# A nanobody against a DUF4440 domain

A phenylalanine that follows a pair of prolines in a surface loop is the landmark of this site. It belongs to the target, a DUF4440 domain-containing protein from Cyanophyceae, and the binder is a nanobody of 119 residues. Every structure and outcome here comes from computation, and none from experiment.

Target sequence: MTLTQTHSNSTQVSALQAEPLVERYFTSFNAGDFDATAALFAADGTLNPPFESPIVGNAAIARYLKAEAEGMQAYPESLEVEKLDAGCRRVVVKGRVKAIVFKVNVAWIFEINENEQIYFVRVKLLASMQELLTLRS

Starting nanobody: QVQLQESGGGLVQSGGSLRLSCAASRNIADMPAMGWYRQAPGNQRELVASIGAFGRIRYVDSVKGRFTISRDIAENTVYLQMNSLNPEDTAVYYCKGGFVEGDDEEEYWGKGTQVTVSS

Computed backbone of the complex, before any changes:
Amino acid sequence: MTLTQTHSNSTQVSALQAEPLVERYFTSFNAGDFDATAALFAADGTLNPPFESPIVGNAAIARYLKAEAEGMQAYPESLEVEKLDAGCRRVVVKGRVKAIVFKVNVAWIFEINENEQIYFVRVKLLASMQELLTLRS
Amino acid sequence: QVQLQESGGGLVQSGGSLRLSCAASRNIADMPAMGWYRQAPGNQRELVASIGAFGRIRYVDSVKGRFTISRDIAENTVYLQMNSLNPEDTAVYYCKGGFVEGDDEEEYWGKGTQVTVSS
């Protein structure tokens, strides 16, 4: 497949399809298959949730997600890719997380190695929408 | 700069109840993470109850079913309702709040309020 077309920064769903590893992250996360989500990380890979200490290693990440992310849905809306040294790349995804009765704007900052494993994900809050959902409940 | 101020502590008999309040100088609707911690003499500060950035509520096992964390956006206050208190709940209780400042996550602590449970 030849990639000759130029895509703008606003490419959303099609840009996610160009990043199959990131697509699998969200598909498995949204299915609640957190063993599959954790398996996308390198053995010593790190997940850094907002306002929490980093979680290191596949087993710890799986345990964390099972305890904390059950019932959440992630909605990626935009994606930007940056090449890094040593064949690594950074993929910044912006979107929303729906959890229980609220939605939150977030950024996922993925760093992916040359072997198509996630070695780092930071989840950052962009803005809080919690008060809107809380008031409705 | 954010200020957190706890109130509602005091001396109470075993089996009694207290309600702790944490007032914030900034709109708590913009405080995605908040919690109550406690520290007894000679111990490390430990989590009691929290509301995470995605709304998940957590309690340490020793307080489950007895304590309830909540918040009231209109009153700009976070609460900890403490029922069926026992002497092992005696500690200084601290409010913690997390805010997003630009690209940074910032955490602030209150000064603490003493809770003493007599047998």

Residues are numbered sequentially along each chain, without an antibody numbering scheme. The landmark is the target's Phe51. Near it, hydrophobic strand residues form a pocket, edged by the acidic Glu68. Each step makes one or more replacements in the parent, the best design so far, and is judged against it.

## The acidic edge and the hydrophobic pocket

Step 1 combines R56L, R58E and V100T. The binder's Arg56 lies against the target's Glu68, Arg58 forms salt bridges with Glu52 and Glu68, and Val100 touches Phe51 and Leu125. If the binder takes on these replacements, its predicted engagement is severely impaired. No reliable binding mode emerges, and the parent stays. Putting an acid opposite acids is a plausible cause, but the three effects cannot be separated.

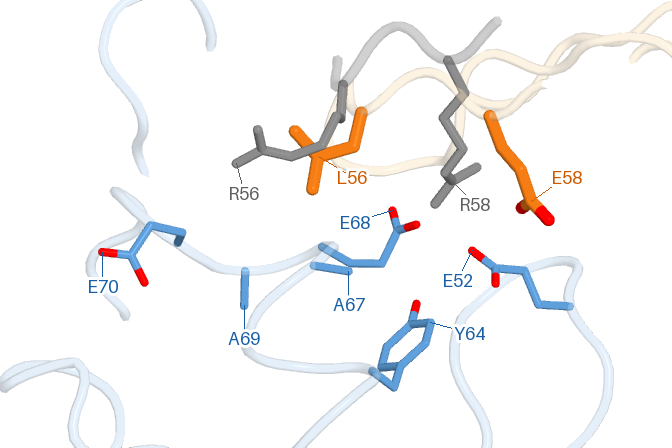
R56L and R58E near the target's Glu52 and Glu68, with old side chains gray, new ones orange and target residues blue. Here and below, any dashes link polar atoms that lie close in one sampled model; some don't hold up in repeat predictions, and the text doesn't count them.

Step 2 is M34A, at a CDR1 methionine with no steady target contact. Provided this replacement is present, the binder's hold is predicted to tighten, and the design becomes the parent. Ala34 makes no steady contact either, so the interface does not explain the gain. This position usually faces into the nanobody, and a smaller residue may let the loop settle differently.

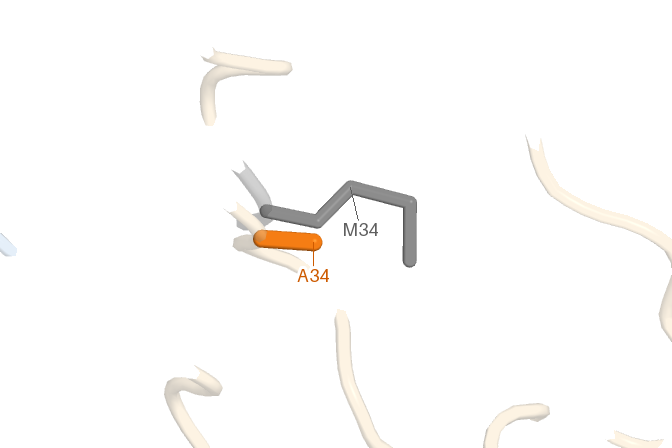
M34A, with no target residue close enough to draw.

Step 3 is F54Y. The binder's Phe54, in CDR2, sits among the target's Pro50, Met72, Val97, Val104, Val106 and Leu125. The replacement sharply compromises predicted affinity and is dropped. Tyrosine keeps Pro50 and Met72 and reaches Phe102, but loses the valines and Leu125. Its hydroxyl probably fits poorly in a pocket lined with nonpolar side chains.

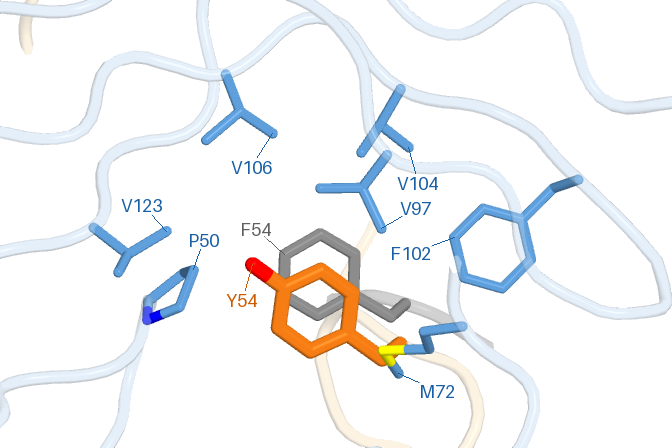
F54Y with the target's Pro50, Met72, Val97, Phe102, Val104 and Val106.

## CDR3 around Phe51

Step 4 is E107W, at a binder glutamate that rests on the target's Phe51. With tryptophan there, engagement will likely be enhanced, and this design is the new parent. Trp107 also lies on Phe51, and a broad aromatic face plausibly suits that ring better than a charged side chain does. Elsewhere, the binder's Pro32 gains Met129 and Ile73 gains Leu133, while Ala53 loses Leu125 and Asp103 loses its hydrogen bond to the Lys124 backbone.

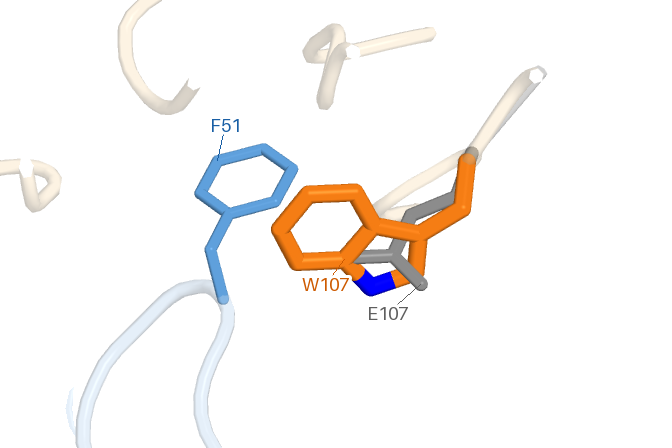
E107W beside the target's Phe51.

Step 5, W107L, exchanges that tryptophan on Phe51 for an aliphatic residue. With leucine present, the hold is expected to loosen, so Trp107 stays. Leucine still touches Phe51, and the binder's Ala53 regains Leu125. Hydrophobicity alone seems insufficient, and the size or flatness of the indole probably matters.

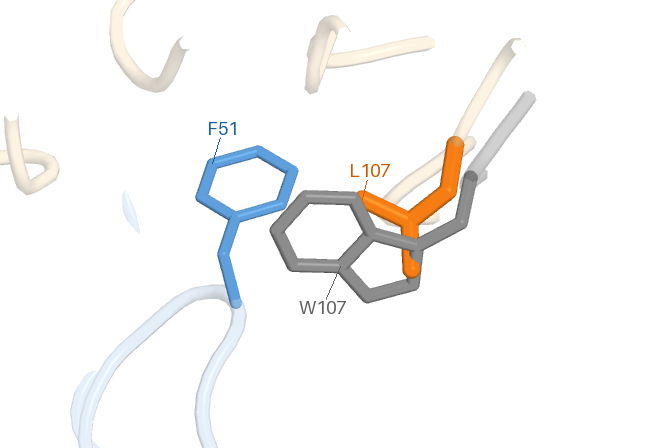
W107L beside the target's Phe51.

Step 6 is E105F. The binder's Glu105 lies against the target's Pro50 and Phe51 and hydrogen-bonds to the Phe51 backbone. The replacement causes a large drop in predicted affinity and is discarded. The complex has no dependable modelled arrangement. A phenyl ring cannot accept that hydrogen bond, which may leave a backbone group covered but unpartnered.

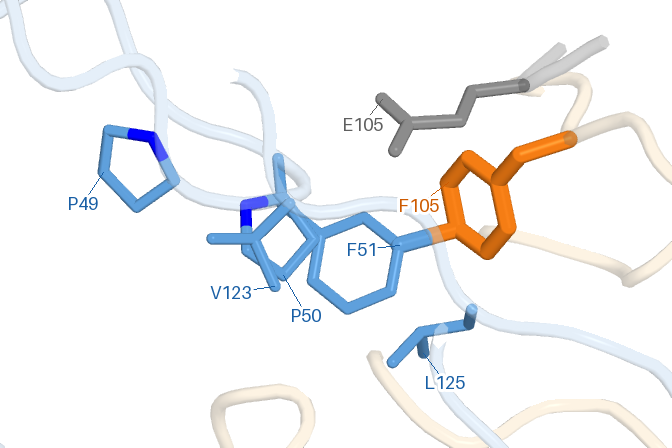
E105F near the target's Pro49, Pro50, Phe51 and Leu125.

## The pocket and the loops beside it

Step 7, F54M, replaces the binder's ring in the pocket formed by Pro50, Met72, Leu125 and the valines. If the binder takes on methionine, its engagement will likely be impaired, and the parent keeps Phe54. Met54 touches Met72, Val97 and Phe102 but misses Pro50, Val104, Val106 and Leu125, while the binder's Ala53 picks up Phe51. A flexible chain apparently fills this space less well than a flat, nonpolar ring.

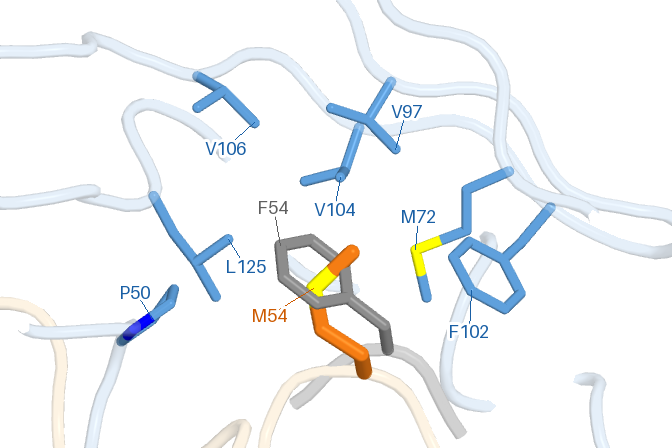
F54M with the target's Pro50, Met72, Val97, Phe102, Val104, Val106 and Leu125.

Step 8 is E106V, at a binder glutamate that only grazes the target's Phe51. With valine present, the predicted hold stays about the same, and the parent is unchanged. Valine is just as peripheral, which may explain the tolerance. The binder's Phe54 gains Phe102 and Asp103 recovers its bond to the Lys124 backbone, while Val100 loses Leu125.

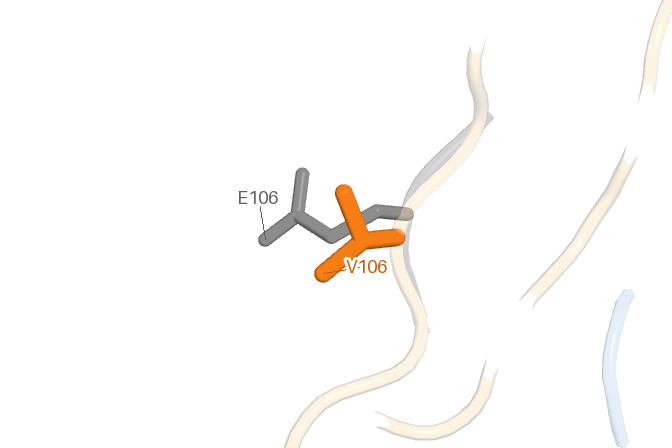
E106V, with no target residue near enough to show.

Step 9 combines P32A, A33P and A53S. The binder's Pro32 touches the target's Phe51, Leu125 and Met129, Ala33 touches Phe51, and Ala53 touches Pro50. Together the replacements boost predicted affinity, and all three pass into the parent. Ala32 only brushes Phe51 and Leu125, Pro33 rests on Phe51, and Ser53 meets both Pro50 and Leu125. The binder's Val100 gains Ala127, while Ile73 loses Leu133. Moving the proline may reshape CDR1 favorably, but no single replacement can be credited.

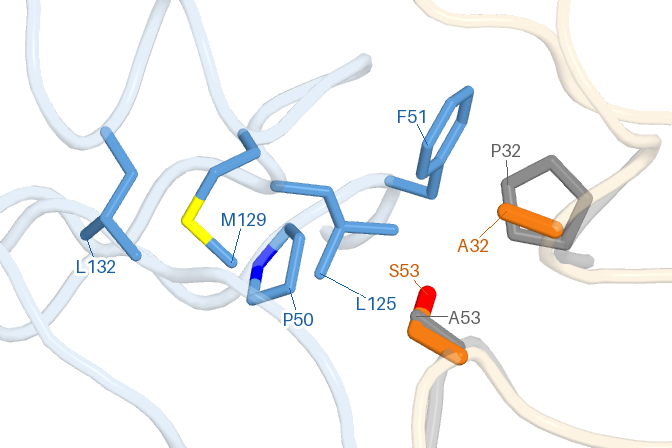
A53S and P32A near the target's Pro50, Phe51, Leu125 and Met129.

## Backbone contacts and their neighbors

Step 10, E105L, removes the binder's glutamate that lies on Pro50 and Phe51 and bonds to the Phe51 backbone. If the binder takes on leucine, its engagement will likely be badly impaired, so Glu105 stays. No convincing placement is found. Aromatic and aliphatic substitutes fare alike, suggesting that the hydrogen bond is what counts.

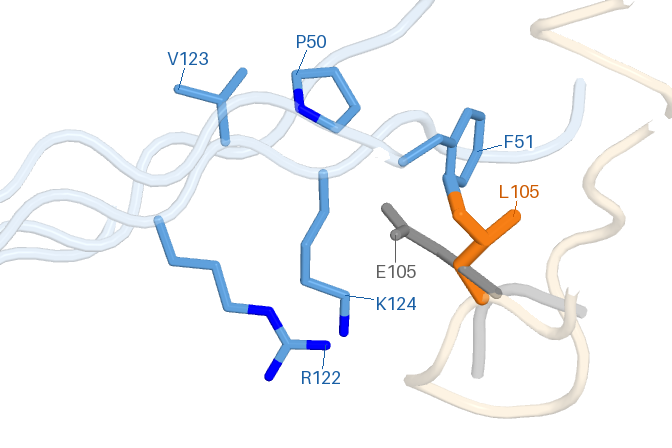
E105L near the target's Pro50, Phe51 and Lys124.

Step 11 combines P33L, G55Q and R58Y. The binder's Pro33 rests on the target's Phe51, Gly55 skims Phe102, and Arg58 forms a salt bridge with Glu68. With these present, the hold is predicted to loosen greatly, and none is kept. The binding geometry is uncertain. Lost charge pairing or altered loop shapes could each be responsible.

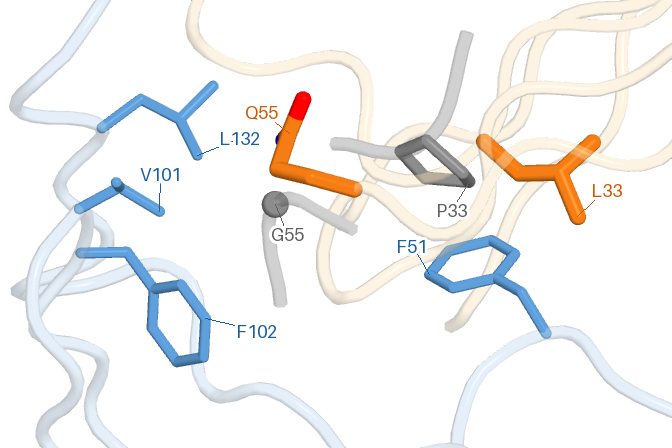
P33L and G55Q near the target's Phe51 and Phe102.

Step 12 is R56E. In this parent, the binder's Arg56 hydrogen-bonds to the backbone of the target's Glu68 and Glu70. The replacement severely compromises predicted affinity and is set aside. No trustworthy complex is obtained. Arginine can donate hydrogen bonds to backbone carbonyls, whereas glutamate cannot and is probably repelled by this acidic stretch.

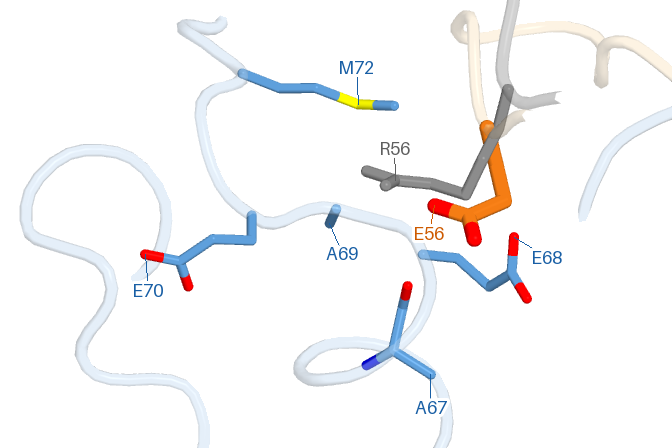
R56E beside the target's Glu68, Glu70 and Met72.

## The surface from Phe51 to Leu125

Step 13 combines G55V, V100E and W107I. The binder's Gly55 is at the fringe of the target's Phe102, Val100 touches Phe51, Leu125 and Ala127, and Trp107 covers Phe51. If the binder takes on all three, its engagement will likely be much weaker, so the parent stands. The model gives no firm placement. A charge on a nonpolar patch, a lost indole and a less flexible turn are all candidate causes.

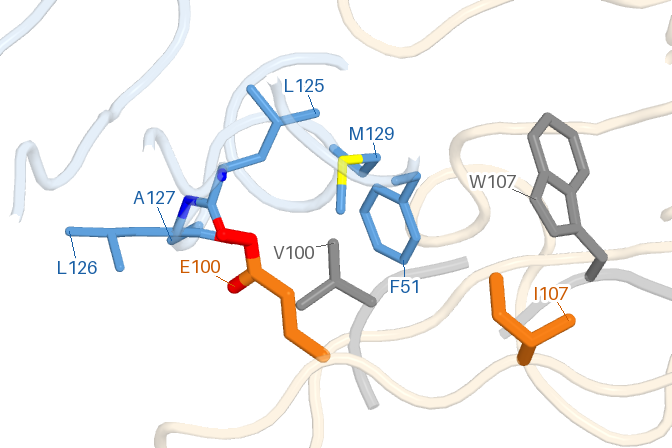
V100E and W107I near the target's Phe51, Leu125 and Ala127.

Step 14 is P33D, at the binder's proline on Phe51. Provided aspartate is present, the hold is expected to loosen sharply, and Pro33 is retained. Asp33 still touches Phe51, as Ala32 now does, but the binder's Arg56 loses its bond to the Glu68 backbone. A carboxylate is probably a poor neighbor for the ring, and the loop also gives up proline's rigidity.

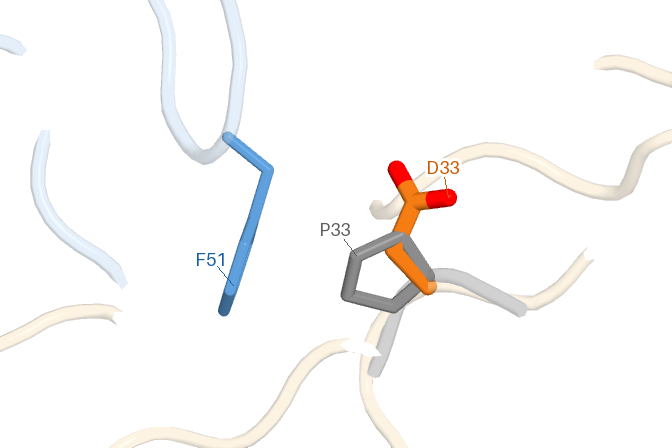
P33D beside the target's Phe51.

Step 15 combines S53M, R56Y and W107I. The binder's Ser53 touches the target's Pro50 and Leu125, Arg56 bonds to the backbone of Glu68 and Glu70, and Trp107 lies on Phe51. The set greatly reduces predicted affinity and is not carried forward. Where the binder would sit is unclear. Other substitutes for Arg56 and Trp107 are unfavorable on their own, so this step says little about methionine at 53.

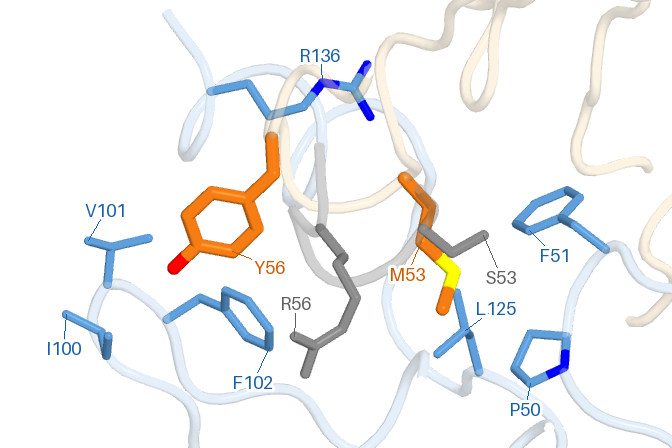
S53M and R56Y with the target's Pro50, Phe51, Phe102 and Leu125.

Step 16 combines D30I, P33G and W107E. The binder's Asp30 has no steady contact, while Pro33 and Trp107 both rest on the target's Phe51. With these replacements, engagement will likely be heavily impaired, and the parent remains. The binder shifts position: Ile30 reaches Leu133, Ala32 and Glu107 touch Phe51, and Gly33 hardly does. Its Phe54 loses Val97, Asp103 loses a salt bridge with Lys124, and Glu105 loses its backbone hydrogen bond. Thinner cover around Phe51 may unseat the whole interface.

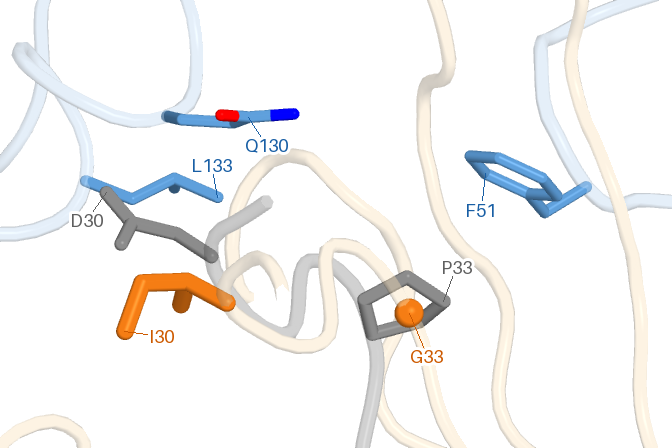
D30I and P33G near the target's Phe51, Gln130 and Leu133.

## The fit against the strands

Step 17 is V100W, at the binder's valine that meets the target's Phe51, Leu125 and Ala127. With tryptophan present, the predicted hold loosens considerably, so Val100 stays. Trp100 trades those partners for Lys124. The binder's Ala32 gains Phe51, but Ser53 loses Leu125 and Phe54 loses Val106. The indole seems too large for the valine's niche.

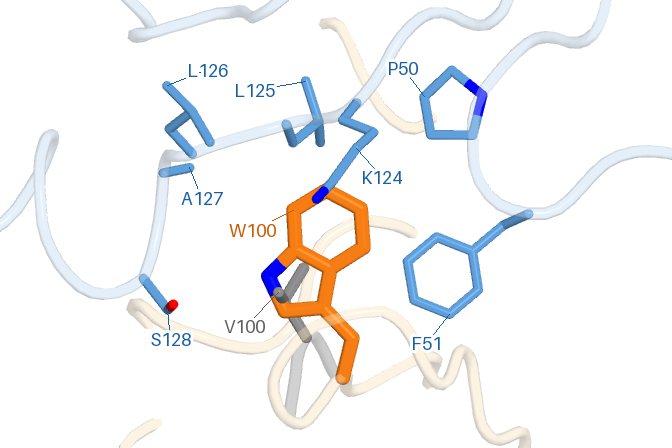
V100W with the target's Phe51, Lys124, Leu125 and Ala127.

Step 18 tries F54Y in the current parent, where Phe54 still touches the target's Pro50, Met72, Val97, Val104, Val106 and Leu125. The replacement again strongly compromises predicted affinity and is dropped. Tyrosine keeps more of the pocket this time but still loses Val106 and Leu125, and the binder's Val100 loses Ala127. The repeated result supports the inference that the hydroxyl is unwelcome.

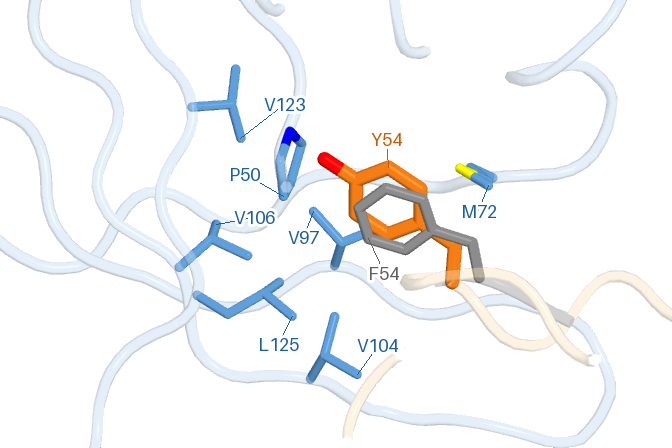
F54Y with the target's Pro50, Met72, Val97, Val104, Val106 and Leu125.

## What the target wants

The best design is the one from step 9, carrying P32A, A33P, M34A, A53S and E107W. It is predicted to bind far better than the start, and its interface is modelled with confidence.

Final nanobody: QVQLQESGGGLVQSGGSLRLSCAASRNIADMAPAGWYRQAPGNQRELVASIGSFGRIRYVDSVKGRFTISRDIAENTVYLQMNSLNPEDTAVYYCKGGFVEGDDEEWYWGKGTQVTVSS

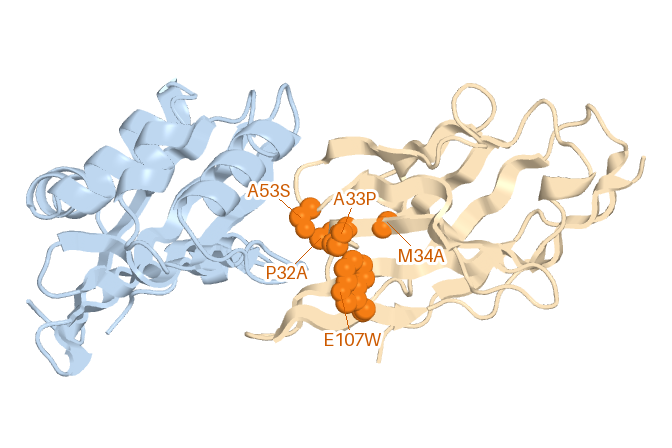
The final complex, with the target pale blue, the binder pale orange and the side chains that differ from the start as orange spheres.

The predictions favor a binder that surrounds the target's Phe51 with well-fitted nonpolar side chains: tryptophan at 107, a compact valine at 100 and proline at 33. They favor phenylalanine at binder position 54, filling the pocket between Pro50, Met72, Leu125 and the valines. Ala32, Pro33 and Ser53 are supported as a group, and Ala34 helps without a steady contact.

The favored polar anchors are the binder's Glu105, bonded to the Phe51 backbone, and Arg56, bonded to the backbone of Glu68 and Glu70. Its Arg58 and Asp103 pair with the target's Glu68 and Lys124, and Ile73 touches Phe102, though none of these is tested alone. Binder position 106 tolerates valine.

The predictions argue against tyrosine or methionine at 54, hydrophobic substitutes at 105, tryptophan at 100, smaller side chains at 107, and acids at 33 or 56.